# Mutating a nanobody against ribonuclease VapC

Target, ribonuclease VapC from Cytophagia (possibly a single domain): MKYRLYDTSAWIDFRKNVASALTNQLDEDLLDNLVCICPVIIQEVLQGIREDADFEALKEDFKALKILQLEATEVAVAAAQLYRQLRKKGVTIRKPNDCLIAAYALHFDVELCHNDVDFDQIAAHTDLKIWKPAL

Starting nanobody: QVQLQESGGGLVQAGGSLRLSCAASGRTFRSYAMGWFRQAPGTEREFVAAIIWINGDTYYADSVKGRFTISIDKAKNTVYLQMNSLKPEDTAVYYCAARDLFSRDSSVIYWGQGTQVTVSS

A model of the two together, with the target as the first chain:
């Protein structure tokens, strides 16, 4: 069984009840206990929550998921090397955390579910596995 | 929408046992925190026990710890409350409750209709 890593925008859309192929897949994977998350995504989702009660509830809900853990300095170096490798190939990743998220997905060999073109660019030059919606 | 149906209540002598069942139906069973609350006449509804569907973590009120056990049967979409060493003060209507995980509205709780448990001395 393979876990899938959902990027920050997928979580935001899911919480807003936005219907899409991405949020439908997240709903299915939650039912099947196939969802993982990494610390940077937890931070990006939680920092956007205004109400304290909603923040605490979501924080506790994230504890029910498989949390991908790496030593923080090691993943920071891996993300920086990924960014540098892409720049040498003429690709500039605009969001600093996208390389960090990609480093988690690469290390654990999990599919990344997203709707951000930056991840498609990373996948074109790496072994990053990108989820594709079923036709 | 989640629908909850309790069963297993009844009359039992002090020191006895009962097992409550709550069958859940609806779109998202595996993402729920599910549990039991109880209410005696003239009191507020109180927490008894809860289980997190997707990882199995359990929580108990101090008054029932060691006597009650919450569990799930994922194949039947059912949560159970095994109540042992029952005391007259356990007499109440027991309600099954569910909260959808990762819901924007964390205050939404789905309730069953309740099942009466009566413990005679």
């Amino acid at each position: 069984m393979k876990y899938r890593l959902y990027d920050t925008s997928a979580w935001i859309d899911f919480r807003k009840n936005v219907a899409s192929a991405l949020t439908n897949q997240l709903d299915e994977d939650l039912l099947d206990n196939l969802v993982c998350i990494c610390p940077v995504i937890i931070q990006e989702v939680l920092q956007g929550i205004r109400e304290d009660a909603d923040f605490e509830a979501l924080k506790e809900d994230f504890k029910a998921l498989k949390i991908l853990q790496l030593e923080a300095t090691e993943v920071a170096v891996a993300a920086a090397q990924l960014y540098r490798q892409l720049r040498k190939k003429g690709v500039t990743i605009r969001k600093p955390n996208d390389c960090l998220i990609a480093a988690y997905a690469l290390h654990f060999d999990v599919e990344l579910c997203h709707n951000d073109v930056d991840f498609d660019q990373i996948a074109a030059h790496t072994d990053l596995k990108i989820w594709k919606p079923a036709l | 929408q989640v629908q909850l149906q309790e069963s297993g209540g009844g009359l039992v002598q002090a020191g006895g046992s009962l097992r409550l069942s709550c069958a859940a139906s609806g779109r998202t069973f595996r993402s729920y925190a599910m549990g039991w609350f109880r209410q005696a006449p003239g009191t507020e509804r109180e927490f008894v026990a809860a289980i997190i569907w997707i990882n199995g973590d359990t929580y108990y009120a101090d008054s029932v710890k060691g006597r009650f056990t919450i569990s799930i049967d994922k194949a039947k979409n059912t949560v159970y409350l095994q109540m042992n060493s029952l005391k007259p003060e356990d007499t109440a209507v027991y309600y099954c409750a569910a909260r959808d995980l990762f819901s924007r509205d964390s205050s939404v709780i789905y309730w069953g209709q309740g099942t009466q448990v009566t413990v005679s001395s």

The site is mostly helical. On the target, hydrophobic Trp11, Phe14, Leu30, Leu58, Phe62 and Leu65 lie among charged residues such as Arg15, Asp27, Asp54 and Asp61. Numbering runs sequentially along each chain rather than following an antibody scheme.

All structures and outcomes here are computed, and none has been confirmed by experiment. Each variant mutates the baseline, meaning the best nanobody so far, and is compared with it.

## 1. R30S and F102Y

The nanobody's Arg30, in CDR1, rests against target Leu31. Its Phe102, in CDR3, nestles among target Trp11, Leu30, Leu58, Asp61, Phe62 and Leu65, with a backbone hydrogen bond to Asp61.

The variant is expected to be a weaker binder. It has no reliable pose, so its contacts are unknown. Tyrosine's hydroxyl may suit this greasy pocket poorly, though shortening Arg30 could also matter.

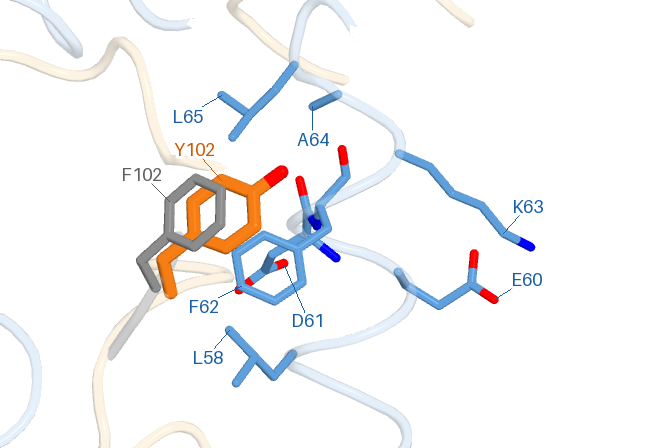
F102Y overlaid on the baseline pose near target Asp61, Phe62 and Leu65, with the old side chain gray, the new one orange and target residues blue. Throughout, dashed lines are the polar contacts of just the one model drawn; the text counts only contacts that most of the models share.

## 2. T28S and F102Y

Here the same tyrosine substitution comes with a change at CDR1's Thr28, which only grazes target Asp27.

This pair is predicted to be deleterious and gives no dependable placement. With Arg30 intact, suspicion falls on the shared F102Y, although it is never tested alone.

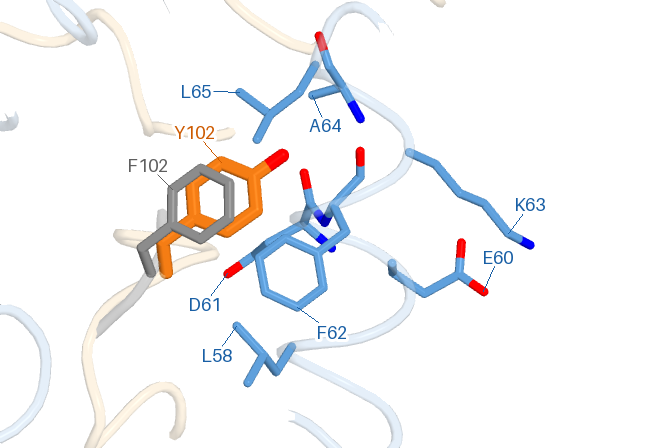
F102Y superimposed on the baseline pose beside target Leu58, Asp61, Phe62 and Leu65.

## 3. T28K and F102M

Peripheral Thr28 becomes lysine, while methionine replaces Phe102 in the target's hydrophobic pocket.

A weaker binder is expected, with no trustworthy pose. Methionine is nonpolar but flexible, so the pocket may need a rigid, flat ring. The lysine's share is unknown.

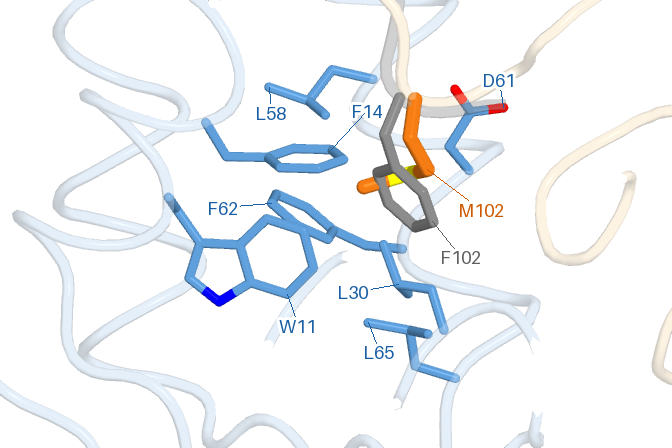
F102M placed on the baseline pose among target Trp11, Phe14, Leu30 and Phe62.

## 4. L101H and S106Y

Both mutations are in CDR3, where Leu101 leans on target Asp61 and Ser106 hydrogen-bonds to target Asp54.

Together they are predicted to be deleterious, and the docking becomes uncertain. Two aromatic rings may be hard to accommodate where the loop lies against the target's helix.

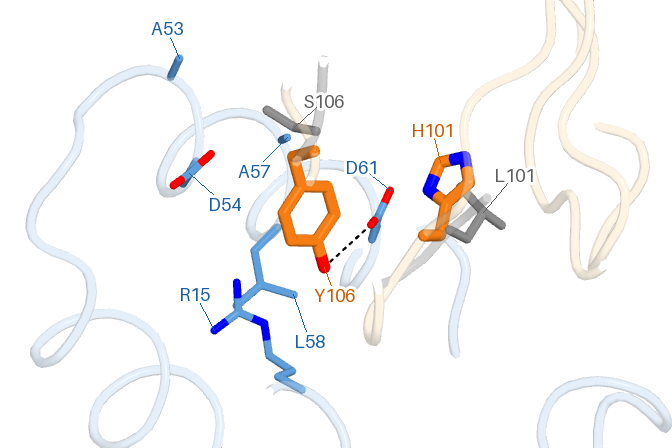
S106Y and L101H with target Arg15, Asp54, Ala57 and Asp61.

## 5. R30K and F102S

Lysine keeps the charge of the nanobody's Arg30, next to target Leu31. Serine removes the Phe102 ring from between target Trp11, Phe62 and their neighbors.

The variant is expected to be a weaker binder and has no convincing pose. An emptied hydrophobic pocket seems the likelier cause, since R30K is the milder change.

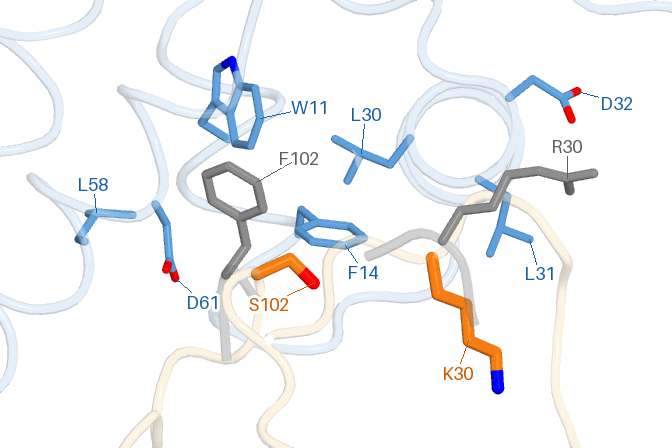
F102S and R30K overlaid on the baseline pose near target Trp11, Phe14, Leu30 and Leu31.

## 6. N55E and L101Y

Asn55, in CDR2, just brushes target Ala64, and CDR3's Leu101 lies against target Asp61.

The combination is predicted to be deleterious, leaving the binding mode unresolved. Glutamate adds negative charge near an already acidic helix, and tyrosine may crowd Asp61. Either could be responsible.

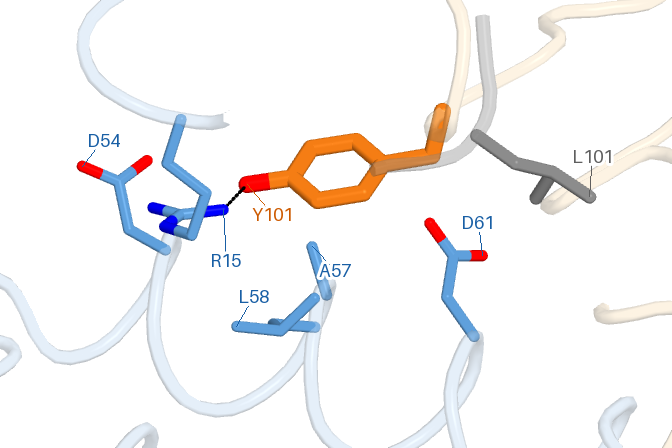
L101Y with target Arg15, Ala57, Leu58 and Asp61.

## 7. R30N and I54S

The nanobody's Arg30 contacts target Leu31. Its Ile54, in CDR2, sits against target Ala64 and makes a backbone hydrogen bond to target Asn33.

This is expected to be a weaker binder, and no reliable pose emerges. Both replacements are shorter and polar, plausibly giving up nonpolar contact along the pocket's rim.

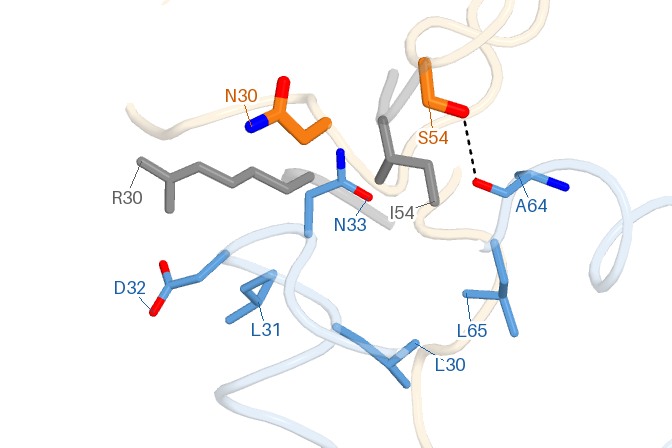
I54S and R30N near target Leu31, Asn33, Ala64 and Leu65.

## 8. S103G

Ser103 directly follows the nanobody's pocket-filling phenylalanine and makes only glancing contact with target Arg15 and Asp61.

Removing its side chain is predicted to be beneficial, and S103G joins the baseline. The Gly103 backbone hydrogen-bonds to target Arg15. Farther along CDR3, Ser106 loses its bond to target Asp54, while Ser107 engages Asp54 through both backbone and side chain and settles against target Ala53. Glycine allows backbone angles that serine disfavors, which probably lets the loop seat better.

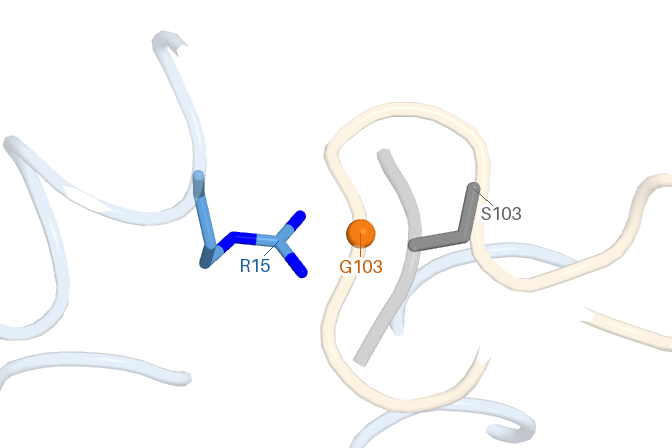
S103G beside target Arg15.

## 9. R30Q and F102N

In the new baseline, the nanobody's Arg30 lies against target Phe14 and Asp27. Phe102 still fills the pocket, and its backbone bonds to target Arg15 and Asp61.

The variant is expected to be a much weaker binder, without a credible pose. Asparagine's amide would probably find few partners in the pocket, and glutamine removes a positive charge beside target Asp27.

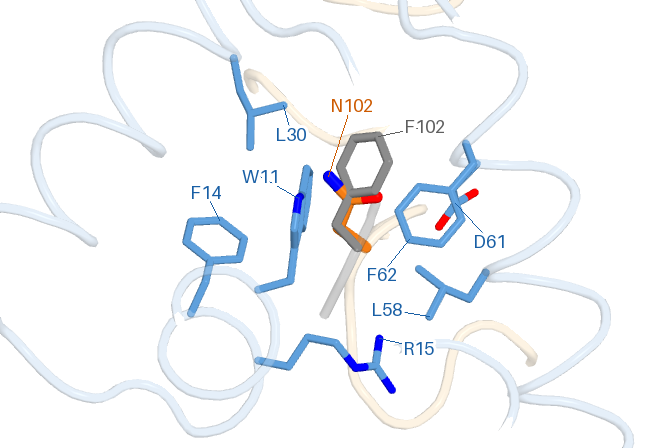
F102N superimposed on the baseline pose among target Trp11, Phe14, Arg15 and Phe62.

## 10. D105N and S106P

CDR3's Asp105 sits close to target Asp54, putting like charges together. Ser106 now hydrogen-bonds to target Arg15 and touches target Ala57.

A stronger binder is expected, so both mutations are carried forward. Asn105 only skims target Asp54, while Pro106 rests on Asp54 and Ala57. The nanobody's Phe102 gains contact with target Phe14 but loses its backbone bond to Arg15, and its Ile54 slips off target Ala64. Less repulsion and a stiffer loop are both plausible explanations, and this pair cannot separate them.

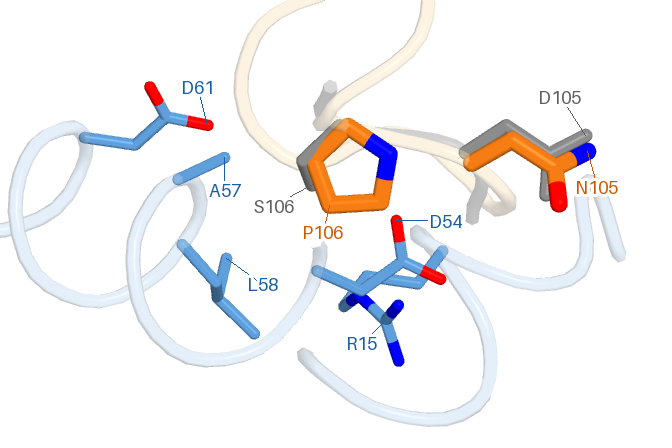
S106P and D105N with target Arg15, Asp54 and Ala57.

## 11. R30S and W53Y

The nanobody's Arg30 and CDR2's Trp53 both press on target Leu31 in this baseline.

Shrinking them is predicted to be deleterious. Ser30 still reaches target Leu31, but Tyr53 makes no consistent contact, and CDR3's Ser107 loses its packing and backbone bond with target Asp54. Reduced coverage of Leu31 may shift the whole nanobody slightly.

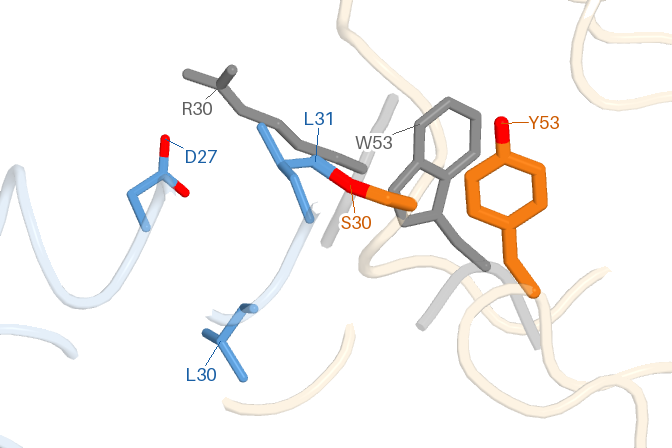
R30S and W53Y near target Asp27, Leu30 and Leu31.

## 12. I52N and F102L

CDR2's Ile52 has only marginal contact with target Ala64, whereas Phe102 spans the hydrophobic pocket.

The result is expected to be a weaker binder. Asn52 stays marginal. Leu102 keeps target Trp11, Phe62 and Asp61, backbone bond included, but no longer reaches Phe14, Leu30, Leu58 or Leu65. Elsewhere, the nanobody's Ile54 meets target Ala64 and Pro106 meets target Leu58, while Ser107 stops packing against target Asp54. Leucine appears too small to fill the pocket.

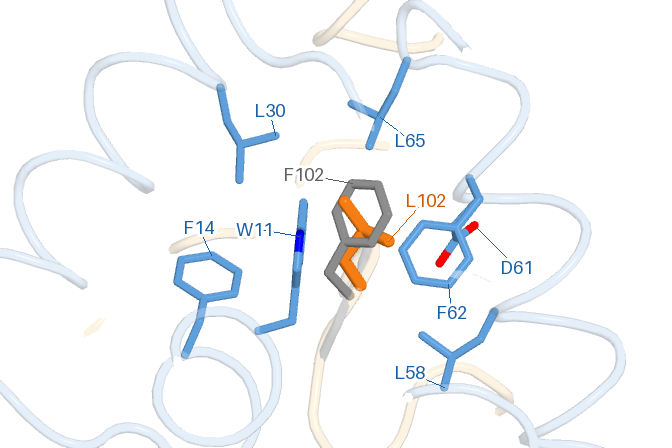
F102L among target Trp11, Phe14, Leu30, Leu58, Phe62 and Leu65.

## 13. N55L and R99K

CDR2's Asn55 lightly touches target Asn33 and Ala64. Arg99, in CDR3, forms a salt bridge with target Asp61.

Although the charge is preserved, the pair is predicted to be strongly deleterious, and no dependable pose remains. Lysine may lack the reach and paired hydrogen bonds that arginine offers a carboxylate. Losing the Asn55 amide could contribute too.

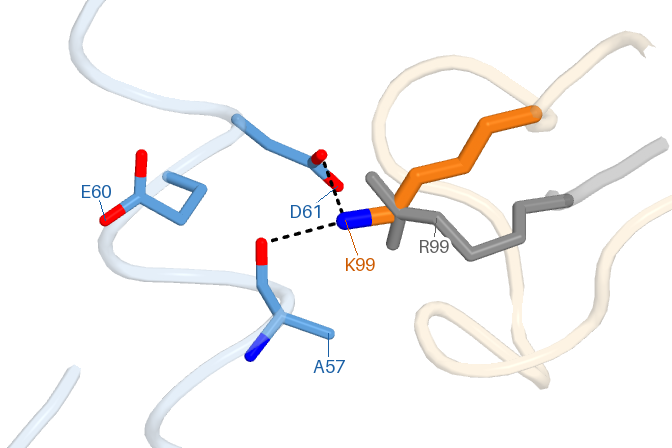
R99K beside target Ala57, Glu60 and Asp61.

## 14. I54W and S107T

The nanobody's Ile54 sits loosely by target Leu30, Asn33, Ala64 and Leu65. Its Ser107 lies against target Ala53 and Asp54, hydrogen-bonding to the latter.

This variant is expected to be a much weaker binder. Trp54 contacts target Leu31, Asn33, Ala64 and Leu65 and bonds to the Ala64 backbone. However, Thr107 retains only Ala53, and the nanobody's Arg104 loses a backbone bond to target Arg15. Tryptophan's bulk or threonine's extra methyl may displace CDR3, costing more than the added contacts return.

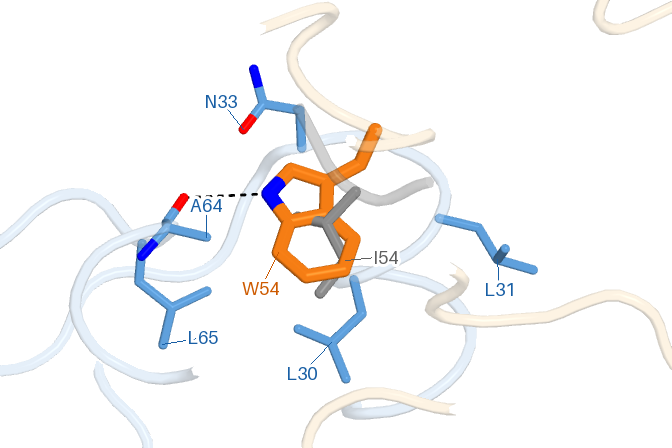
I54W with target Leu31, Asn33, Ala64 and Leu65.

## 15. I54E and N105V

Glutamate replaces the nanobody's Ile54 near target Leu30 and Leu65. Valine replaces its Asn105, which grazes target Asp54.

The mutations are predicted to be strongly deleterious, with no reliable placement. A charge beside those leucines is probably costly, and branched valine may also strain the CDR3 turn.

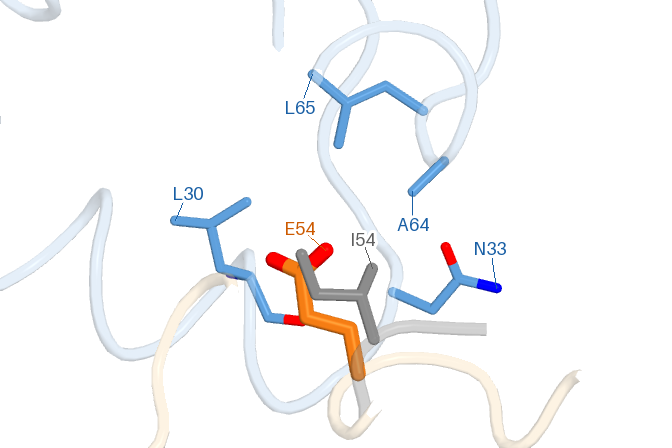
I54E overlaid on the baseline pose near target Leu30, Asn33, Ala64 and Leu65.

## 16. F102D and S107R

Aspartate takes over from Phe102 in the pocket, and arginine from Ser107, the nanobody's hydrogen-bonding partner for target Asp54.

A much weaker binder is expected, and the pose is uncertain. Aspartate would bury a charge among hydrophobic residues and close to target Asp61. Arginine might seem suited to the acidic surroundings, but could be too large for serine's spot.

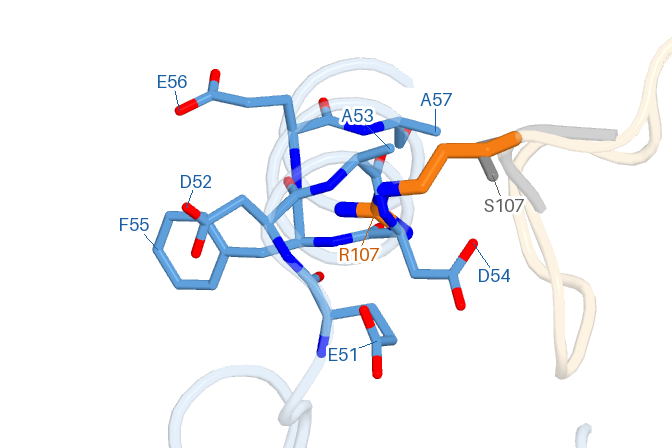
S107R superimposed on the baseline pose near target Glu51, Asp52, Ala53 and Asp54.

## 17. F29S and D100E

CDR1's Phe29 has no persistent contact with the target, and CDR3's Asp100 only brushes target Asp61.

The pair is predicted to be strongly beneficial and becomes the baseline. Ser29 just reaches target Asp27 and Leu31, and Glu100 remains marginal at Asp61. The clearer gains are in CDR2, where Ile54 packs against target Ala64 and Leu65, and Asn55 against Ala64. The mutated residues' own contacts do not explain the gain, which may come from repositioned loops.

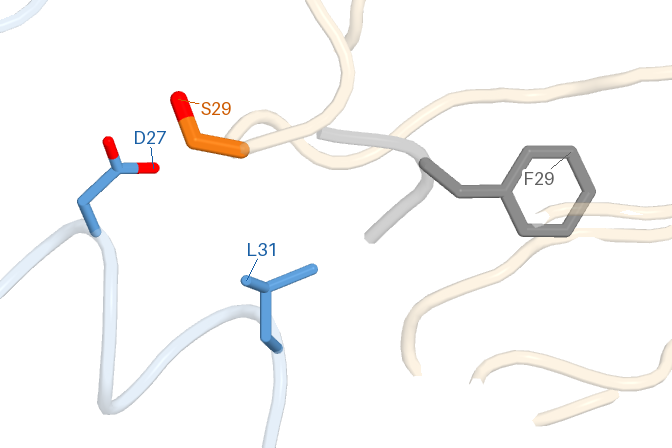
F29S near target Asp27 and Leu31, with the earlier nanobody superimposed on the variant's pose.

## The best design and what this target wants

The best design carries F29S, D100E, S103G, D105N and S106P: QVQLQESGGGLVQAGGSLRLSCAASGRTSRSYAMGWFRQAPGTEREFVAAIIWINGDTYYADSVKGRFTISIDKAKNTVYLQMNSLKPEDTAVYYCAARELFGRNPSVIYWGQGTQVTVSS

It is expected to be a much stronger binder than the starting nanobody, and its interface is modelled with confidence.

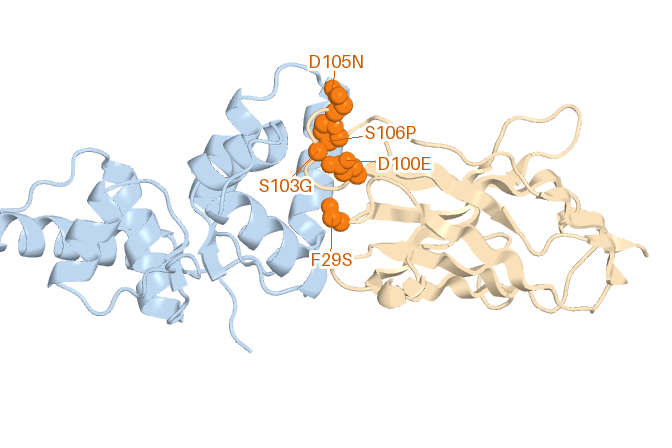
The final complex, with the target pale blue, the nanobody pale orange and side chains that differ from the start as orange spheres.

The predictions favor phenylalanine at nanobody position 102, filling the pocket formed by target Trp11, Phe14, Leu30, Leu58, Phe62 and Leu65. Every variant replacing it fares worse, though each carries a second mutation.

Around that anchor, they favor Arg99 for the salt bridge to target Asp61, with Leu101 alongside. Gly103, the only mutation tested alone, joins Arg104 in backbone bonding to target Arg15. Near target Asp54, the preferred arrangement is uncharged Asn105, compact Pro106 and a small hydrogen-bonding Ser107.

At the rim, the best model places the nanobody's Ile54 against target Leu30, Asn33, Ala64 and Leu65, and bonds its Asn55 to the Ala64 backbone. Its Arg30 forms a salt bridge with target Asp27 and, like its Arg27, hydrogen-bonds to target Asn17. Framework Lys74 bonds to the backbone of target Leu31. Ser29 and Glu100 are favored as a pair, apparently for indirect reasons.

The predictions argue against smaller or more polar residues in the pocket, negative charge facing target Asp54, and extra bulk at nanobody positions 101, 106 and 107. At nanobody position 54, they favor a medium-sized hydrophobic side chain over small polar, charged or very large ones.